A nanobody against a carboxypeptidase regulatory-like domain

How does a binder grip a surface that is partly greasy, partly charged and partly bare backbone? That was the problem posed by this site on a carboxypeptidase regulatory-like domain-containing protein from Jeongeupia. A helix and neighboring strands offered methionine, leucine, valine and tyrosine beside basic residues, while a loop with consecutive glycines exposed its peptide groups. All structures and outcomes here came from computation, and none was checked by experiment.

Target sequence: MTRVQSTFAIGLLTAVLAGPAWAEPLPVQTQGNVSYVSGGIGDEEMAALKSMQKSYNLHLLFVDRGGHYLSGTQVAVKNARGETVLDAESDGPYFYASLPTGRYSVSASNEGRTQTRPLQVGTKGGKQTTFRW

Starting nanobody: QVQLQESGGGLVQAGGSLRLSCAASGNISGIISMGWYRQAPGKEREFVAGIYPFGITDYADSVKGRFTISRDNAKNTVYLQMNSLKPEDTAVYYCAVIALLNPSSRDQYRYWGQGTQVTVSS

Here is the predicted structure of the unmutated complex.
Amino acid sequence: MTRVQSTFAIGLLTAVLAGPAWAEPLPVQTQGNVSYVSGGIGDEEMAALKSMQKSYNLHLLFVDRGGHYLSGTQVAVKNARGETVLDAESDGPYFYASLPTGRYSVSASNEGRTQTRPLQVGTKGGKQTTFRW
Amino acid sequence: QVQLQESGGGLVQAGGSLRLSCAASGNISGIISMGWYRQAPGKEREFVAGIYPFGITDYADSVKGRFTISRDNAKNTVYLQMNSLKPEDTAVYYCAVIALLNPSSRDQYRYWGQGTQVTVSS
């Protein structure tokens, strides 16, 4: 009468009703220990990015010279030792990642051109970096 | 359709300041970015400044530190504060927006204002 009652009551209450009733427009993705999301086309994705912004310490925006949003940017992030810690394609013009504090080299490729920038990532406030082609 | 009306241009001495305004009207729900471009006589139109959601701004190197872009979302108006003006800033300044056809569209369209003349005398 002891072990069976406790297990079933807790598990049943938590799992069924909380989460999947509404779709999440921007699923969080993971490579190794790095979490990232990308999007920003349309109102739902923008609202999600706004709600997520403070949970990430790398914020990238991809635009062309005319100010058009660009999707499909290839993003590569290398740590101070030159190791690639993130290599992903953006789903939209915004790209947020959660990285350990440190210095990084961020490469972004779009419009047939690659730009590389050294960035300091950490608690120094959520600076947003714009790549423009 | 989005309509844009610029104002605030004029004649100013070098070292002076001007503030441009651009009011957007019409079907404004799809606007994703707003910005300023300029065209000097005999030159191609060039990017000056842009503003994106979340307060993100971008500037041409030639104006960084002297120009500030801002917007008032309640009025659908973008501003360009131009300080420390130089004769080479003389141009017609155009407001531009990038907008989606509707909130669910991925197609992006650029709309232009009529332009406002800025003349900086030596």

Numbering runs sequentially along each chain, without an antibody scheme. Initially, the nanobody's CDR2 lay against the helix and strands, while CDR1, CDR3 and framework Tyr37 met the target loop from Arg65 to Tyr69. Every mutation was in the nanobody, and each design was compared with the template, meaning the best design up to that point.

I32P/I56L came out far behind the starting nanobody in the prediction. Ile32 in CDR1 had rested on target Tyr69, and Ile56 in CDR2 on target Leu61 and Gln128, but the variant could not be placed reliably. Proline restricts the backbone and leucine moves a branch point, so either could have spoiled the fit.

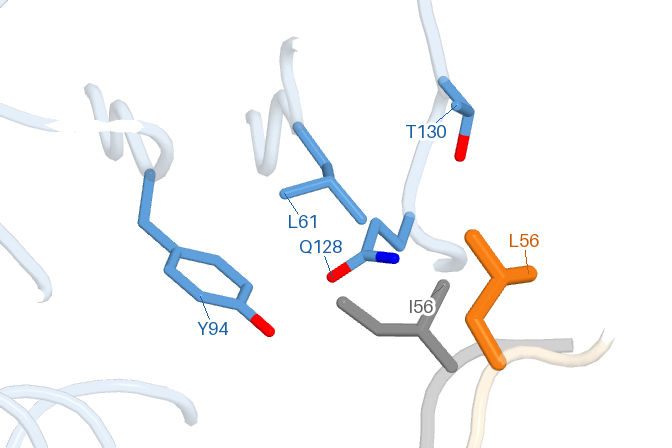
I56L near target Leu61, Tyr94, Gln128 and Thr130, with the old side chain gray, the new one orange and target residues blue. Throughout, dashed lines are the polar contacts of just the one model drawn; the text goes by what most predictions agree on, which may be fewer bonds.

F54M/Q108H was predicted to be very damaging, and it too lacked a dependable binding mode. The CDR2 ring of Phe54 had lain against target Met46, Leu49, Lys50 and Tyr94, a broad patch that flexible methionine might cover less well. In CDR3, Gln108 had touched target His68 and Tyr69 and hydrogen-bonded to the latter's backbone, a bond histidine might not reproduce.

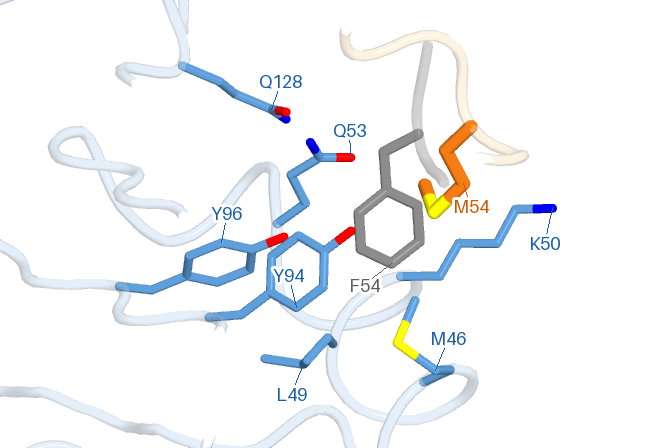
F54M laid onto the earlier pose, among target Met46, Leu49, Lys50 and Tyr94.

S29R/I98V came out ahead in the prediction and became the template. Position 29 in CDR1 had no stable contact with either side chain. In CDR3, Val98 packed against target Gly67 and His68 just as isoleucine had. A slightly smaller branched group may have sat more comfortably against that loop, though the contacts did not reveal which mutation helped.

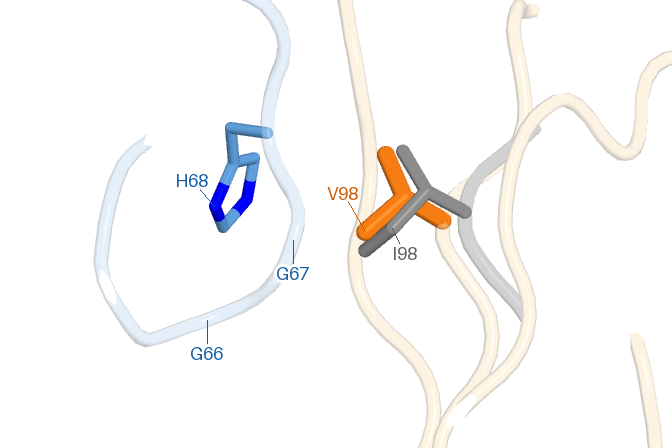
I98V beside target Gly66, Gly67 and His68.

P53W/P103T was much less likely to bind, by the model. Tryptophan kept the CDR2 proline's contact with target Met46, while position 103 in CDR3 stopped grazing target Gly42 and Asp43. Elsewhere, nanobody Tyr37 lost its hydrogen bond to the target's Gly66 backbone, and nanobody Asp58 came off target Thr130. The added bulk or the loss of proline rigidity may have unsettled these contacts.

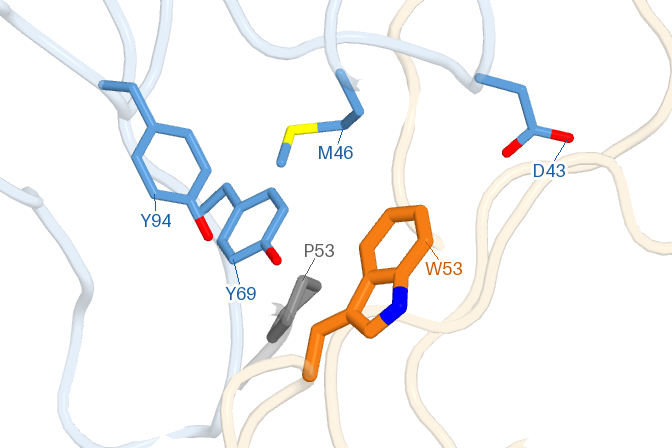
P53W with target Asp43, Met46, Tyr69 and Tyr94.

L101P/R110S, both in CDR3, was predicted to be helpful and was carried forward. Arg110 had been lying against target Gly66 and His68, whereas serine hydrogen-bonded to His68. A short hydroxyl plausibly suited that spot better than a long cation, and Pro101, which like leucine made no steady contact, may have stiffened the loop. Nanobody Tyr52 also gained a hydrogen bond to target Arg132, while nanobody Arg106 left target Ile41.

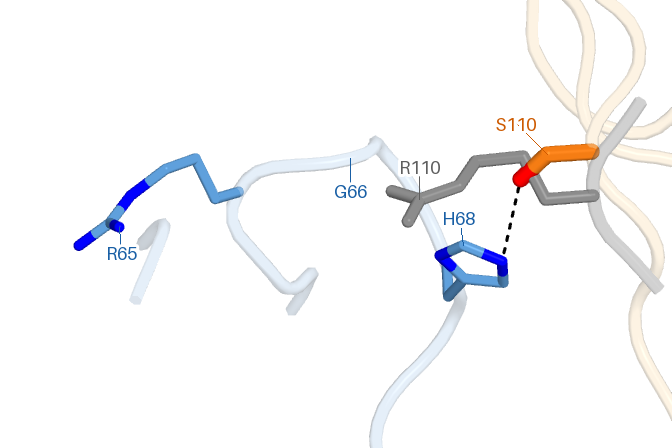
R110S next to target Arg65, Gly66 and His68.

P53Q/V98Q was predicted to destabilize the complex severely, leaving the nanobody's position uncertain. Pro53 had packed on target Met46, and Val98 on target Gly67 and His68. Both compact nonpolar groups became longer, flexible amides, which are costly to bury without hydrogen-bond partners.

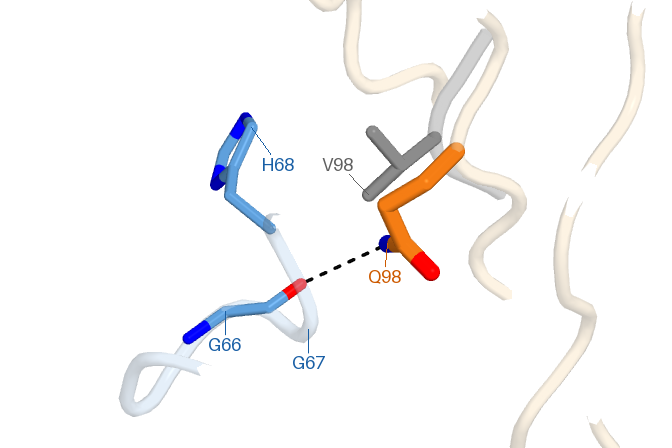
V98Q near target Gly66, Gly67 and His68.

D107E/Y109I was predicted to be advantageous and became the new template, keeping the earlier accepted mutations. Neither CDR3 position touched the target consistently, before or after. Nanobody Arg106 returned to target Ile41, and the bond between nanobody Tyr52 and target Arg132 disappeared. The benefit was presumably indirect, perhaps through the shape of CDR3.

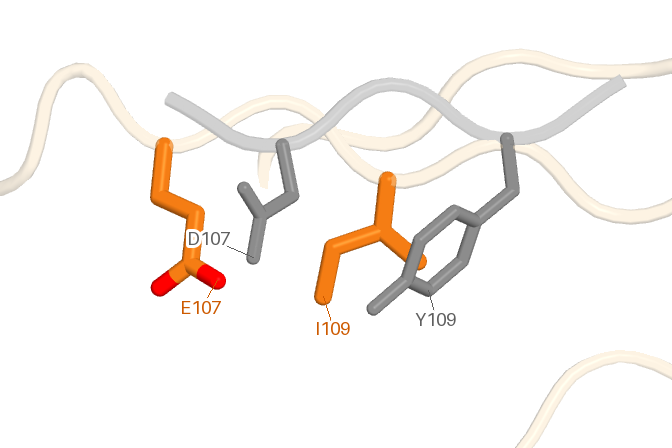
Y109I and D107E, with no target residue close enough to be drawn.

Y52V/I56L fell far behind that template in the prediction. Tyr52 in CDR2 had covered target Leu61 and Val63, but valine only brushed Leu61, Tyr69 and Tyr94. Leu56 kept target Gln128 and lost Leu61. The nanobody shifted, and a new salt bridge from its Glu44 to target Arg65 did not compensate. Weaker coverage of the hydrophobic strand was a likely cause.

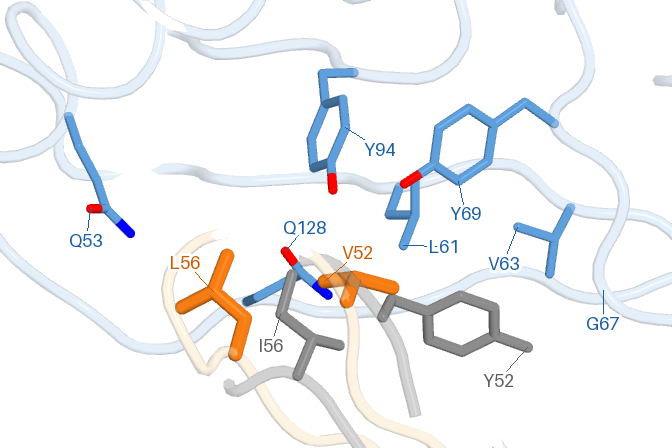
I56L and Y52V with target Leu61, Val63, Tyr69, Tyr94 and Gln128.

P101Y/Q108I was predicted to be very harmful, and no convincing complex emerged. Pro101 had made no lasting contact, so its replacement may have altered the loop or added unwanted bulk. Isoleucine removed the amide of Gln108, the residue that had lain along target His68 and Tyr69 and bonded to the Tyr69 backbone. Both designs that replaced this glutamine fared badly, though each carried another mutation.

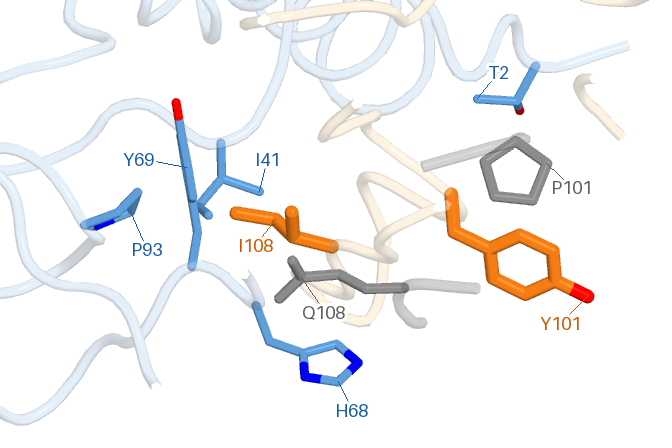
Q108I and P101Y with target Ile41, His68, Tyr69 and Pro93.

With S33W/P53Y, the model found binding far less likely. Ser33 in CDR1 had been hydrogen-bonded to the target's Gly67 backbone, where tryptophan merely packed, and Tyr53 still touched target Met46. The nanobody moved, gaining CDR3 contacts with target Ile41, Tyr69 and Asp91. However, its Tyr37 lost the bond to target Arg65 and the packing on Gly66, and its Phe47 left target Arg132. The larger rings seemed to pry the framework away.

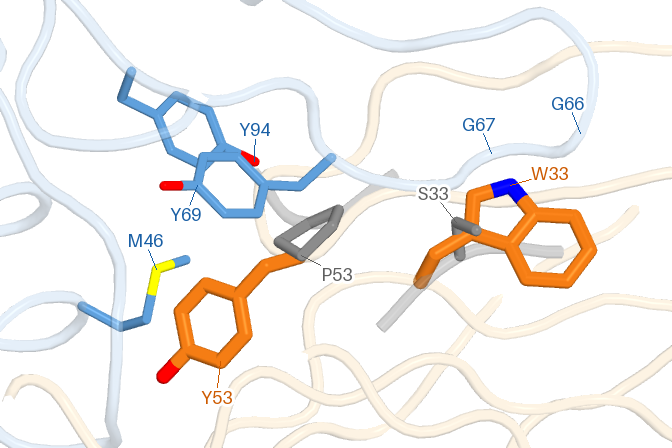
P53Y and S33W with target Met46, Gly66, Gly67, Tyr69 and Tyr94.

D58T/S110Y strongly destabilized the predicted complex, which no longer had a trustworthy arrangement. Asp58 in CDR2 had touched target Thr130 and formed a salt bridge with Arg132, a pairing unavailable to neutral threonine. Tyrosine kept a hydroxyl at 110, but placed it much farther out than the one with which serine had reached target His68.

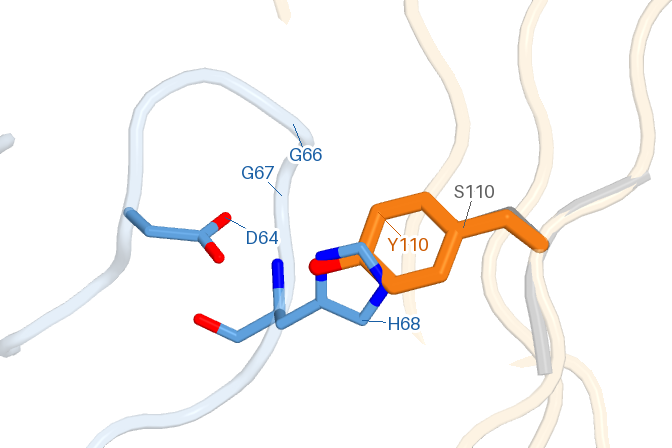
S110Y laid onto the earlier pose, near target Asp64, Gly66, Gly67 and His68.

G30D/P103W came out well behind in the prediction, by a large margin. Position 30 in CDR1 stayed out of steady contact. Pro103 had only skimmed target Gly42, while tryptophan packed on Ile41 and Gly42, and the nanobody shifted. The extra contact brought no net benefit, possibly because replacing a glycine and a proline changed the conformations their loops preferred.

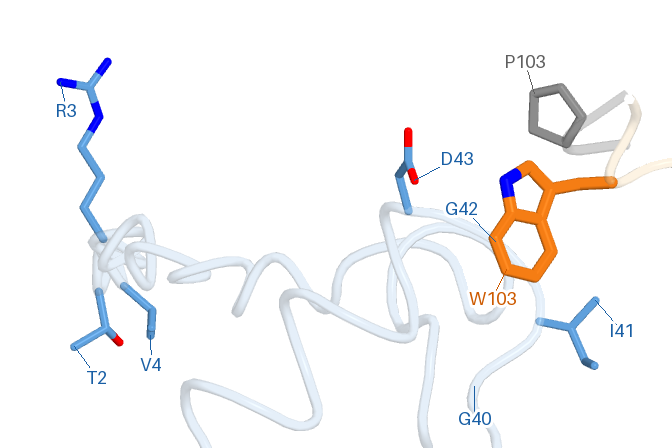
P103W beside target Gly40, Ile41, Gly42 and Asp43.

R29F/P103L was also predicted to be highly damaging. Phe29, like the arginine before it, had no regular partner on the target, and Leu103 only grazed target Gly42 and Asp43, much as proline had grazed Gly42. The contacts did not explain so large a drop.

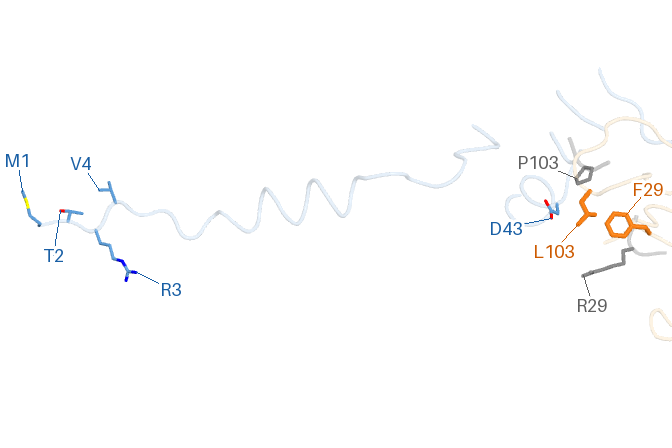
P103L and R29F with target Met1, Thr2, Arg3, Val4 and Asp43.

V98T/S104N made binding much less likely, according to the model. Position 104 in CDR3 remained without a stable contact. Threonine, nearly valine's shape, stayed on target His68 and hydrogen-bonded to the Gly67 backbone, but nanobody Ser33 lost its own bond to that backbone, suggesting competition. Nanobody Phe54 and Ile56 also came off target Tyr94 and Leu61, respectively, although nanobody Tyr52 gained a bond to target Arg132.

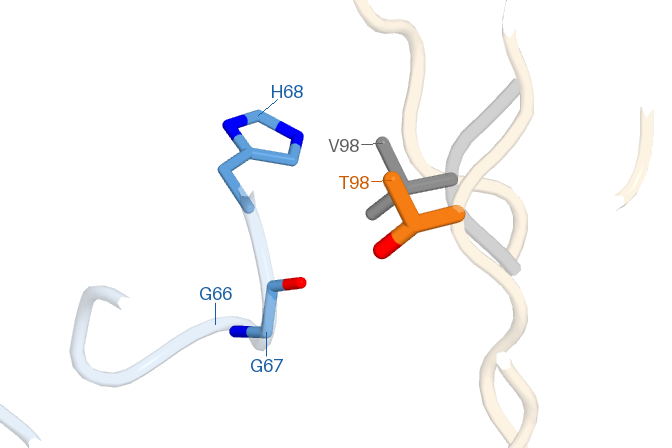
V98T against target Gly66, Gly67 and His68.

S33G/Y52Q was predicted to do substantial harm. Glycine gave up serine's bond to target Gly67 and scarcely reached Tyr69. Gln52 left the tyrosine's place on target Leu61 and Val63 to pack on and hydrogen-bond with Tyr69 and Tyr94. In the shifted complex, nanobody Ile32, Tyr37 and Asp58 made new hydrogen bonds, but Tyr37 stopped packing on target Gly66 and nanobody Phe54 lost target Leu49 and Tyr94. New polar contacts apparently could not replace the hydrophobic fit.

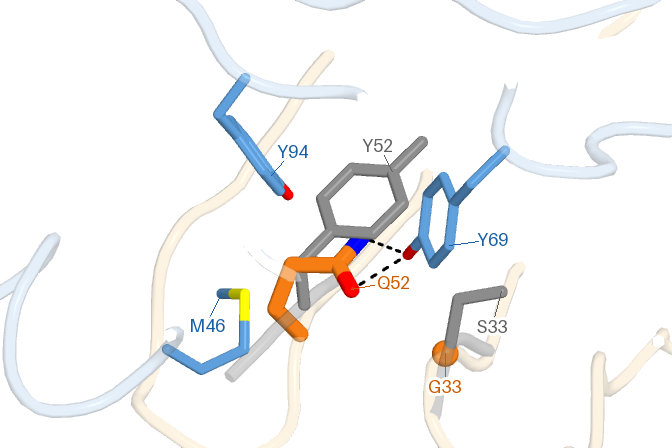
Y52Q and S33G with target Met46, Tyr69 and Tyr94, the old binder laid onto the new pose.

V98Y/S110H landed far behind in the prediction, with no settled placement on the target. Val98 had fitted against target Gly67 and His68, and Ser110 had bonded to His68. Putting rings at both positions probably crowded a loop that the template approached closely.

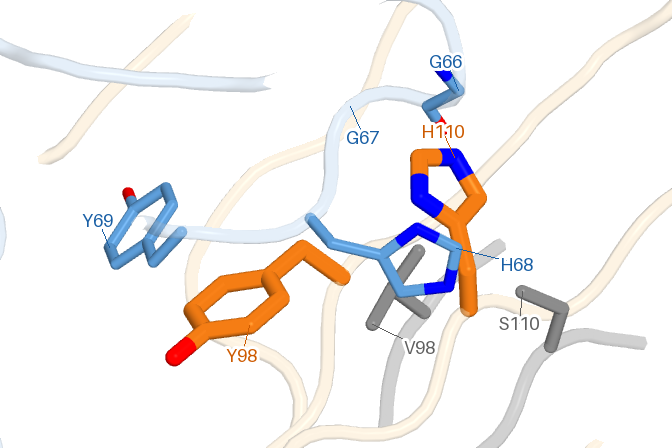
V98Y and S110H around target Gly66, Gly67, His68 and Tyr69.

F54Y/P103K was predicted to be harmful, though less drastically than the other rejected designs. Of the phenylalanine's target partners, Met46, Leu49, Lys50 and Tyr94, tyrosine kept only Lys50, and Lys103 lost proline's light touch on target Gly42. The nanobody shifted, its Ile56 leaving target Leu61 while its Tyr37 and Tyr52 bonded to target Gly67 and Arg132, respectively. The added hydroxyl may have been poorly accommodated in the nonpolar patch.

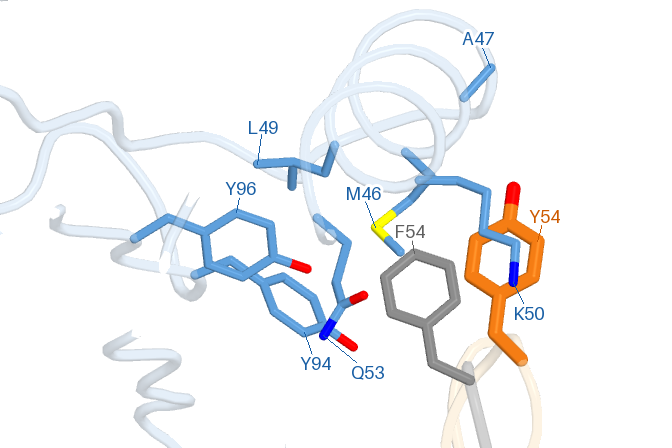
F54Y among target Met46, Leu49, Lys50, Gln53 and Tyr94.

I32W/I56H was far less likely to bind, by the model, which found no reliable orientation for it. Ile32 had packed on target Tyr69, and Ile56 on target Leu61 and Gln128. Tryptophan may have been too large, and histidine too polar or the wrong shape. Since leucine at 56 had also appeared only in losing designs, hydrophobicity alone might not have sufficed there.

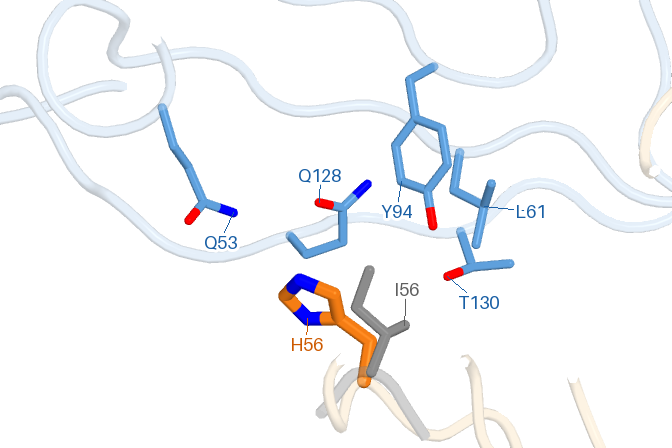
I56H laid onto the earlier pose, near target Leu61, Tyr94, Gln128 and Thr130.

The best design overall carried S29R/I98V/L101P/D107E/Y109I/R110S. It came out far ahead of the starting nanobody in the prediction, with a confidently modelled interface.

Final nanobody: QVQLQESGGGLVQAGGSLRLSCAASGNIRGIISMGWYRQAPGKEREFVAGIYPFGITDYADSVKGRFTISRDNAKNTVYLQMNSLKPEDTAVYYCAVVALPNPSSREQISYWGQGTQVTVSS

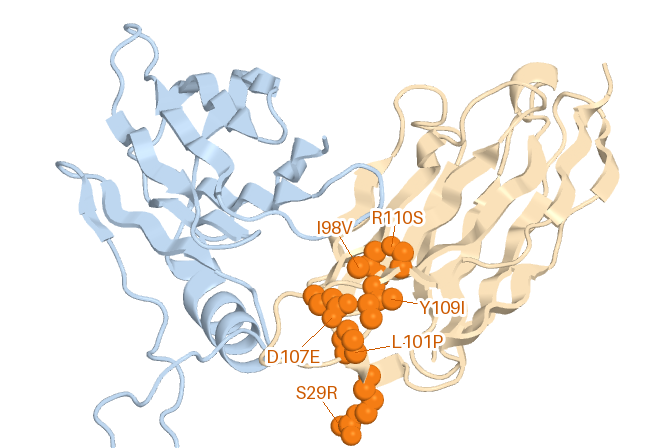
The whole final complex, with the target pale blue, the binder pale orange and side chains that differ from the start as orange spheres.

Because mutations came in pairs, the preferences at single positions remained inferences. Over the helix and strands, the predictions favored keeping the original hydrophobic CDR2: Phe54 against target Met46, Leu49, Lys50 and Tyr94, Tyr52 over target Leu61 and Val63, compact Pro53 at target Met46, and Ile56 at target Leu61 and Gln128. Target Arg132 was served by the negative charge of nanobody Asp58 and the ring of nanobody Phe47.

Along the target's glycine loop, the predictions favored small side chains and well-placed hydrogen bonds. Nanobody Tyr37 bonded to the backbone of Arg65 and Gly66, Ser33 to that of Gly67, and Gln108 to that of Tyr69. Small, nonpolar Val98 lay on target Gly67 and His68, short Ser110 bonded to His68, and Ile32 covered Tyr69. Nearby, nanobody Arg106 packed on target Ile41.

The changes to avoid, by these predictions, were rings at nanobody positions 33, 53, 98 and 110, added polarity in the hydrophobic contacts, and replacement of Gln108 or Pro103, even though that proline hardly met the target. Extra contacts did not pay when the established packing was lost, and the designs that came out ahead left CDR2 intact while adjusting CDR3 and positions away from direct contact.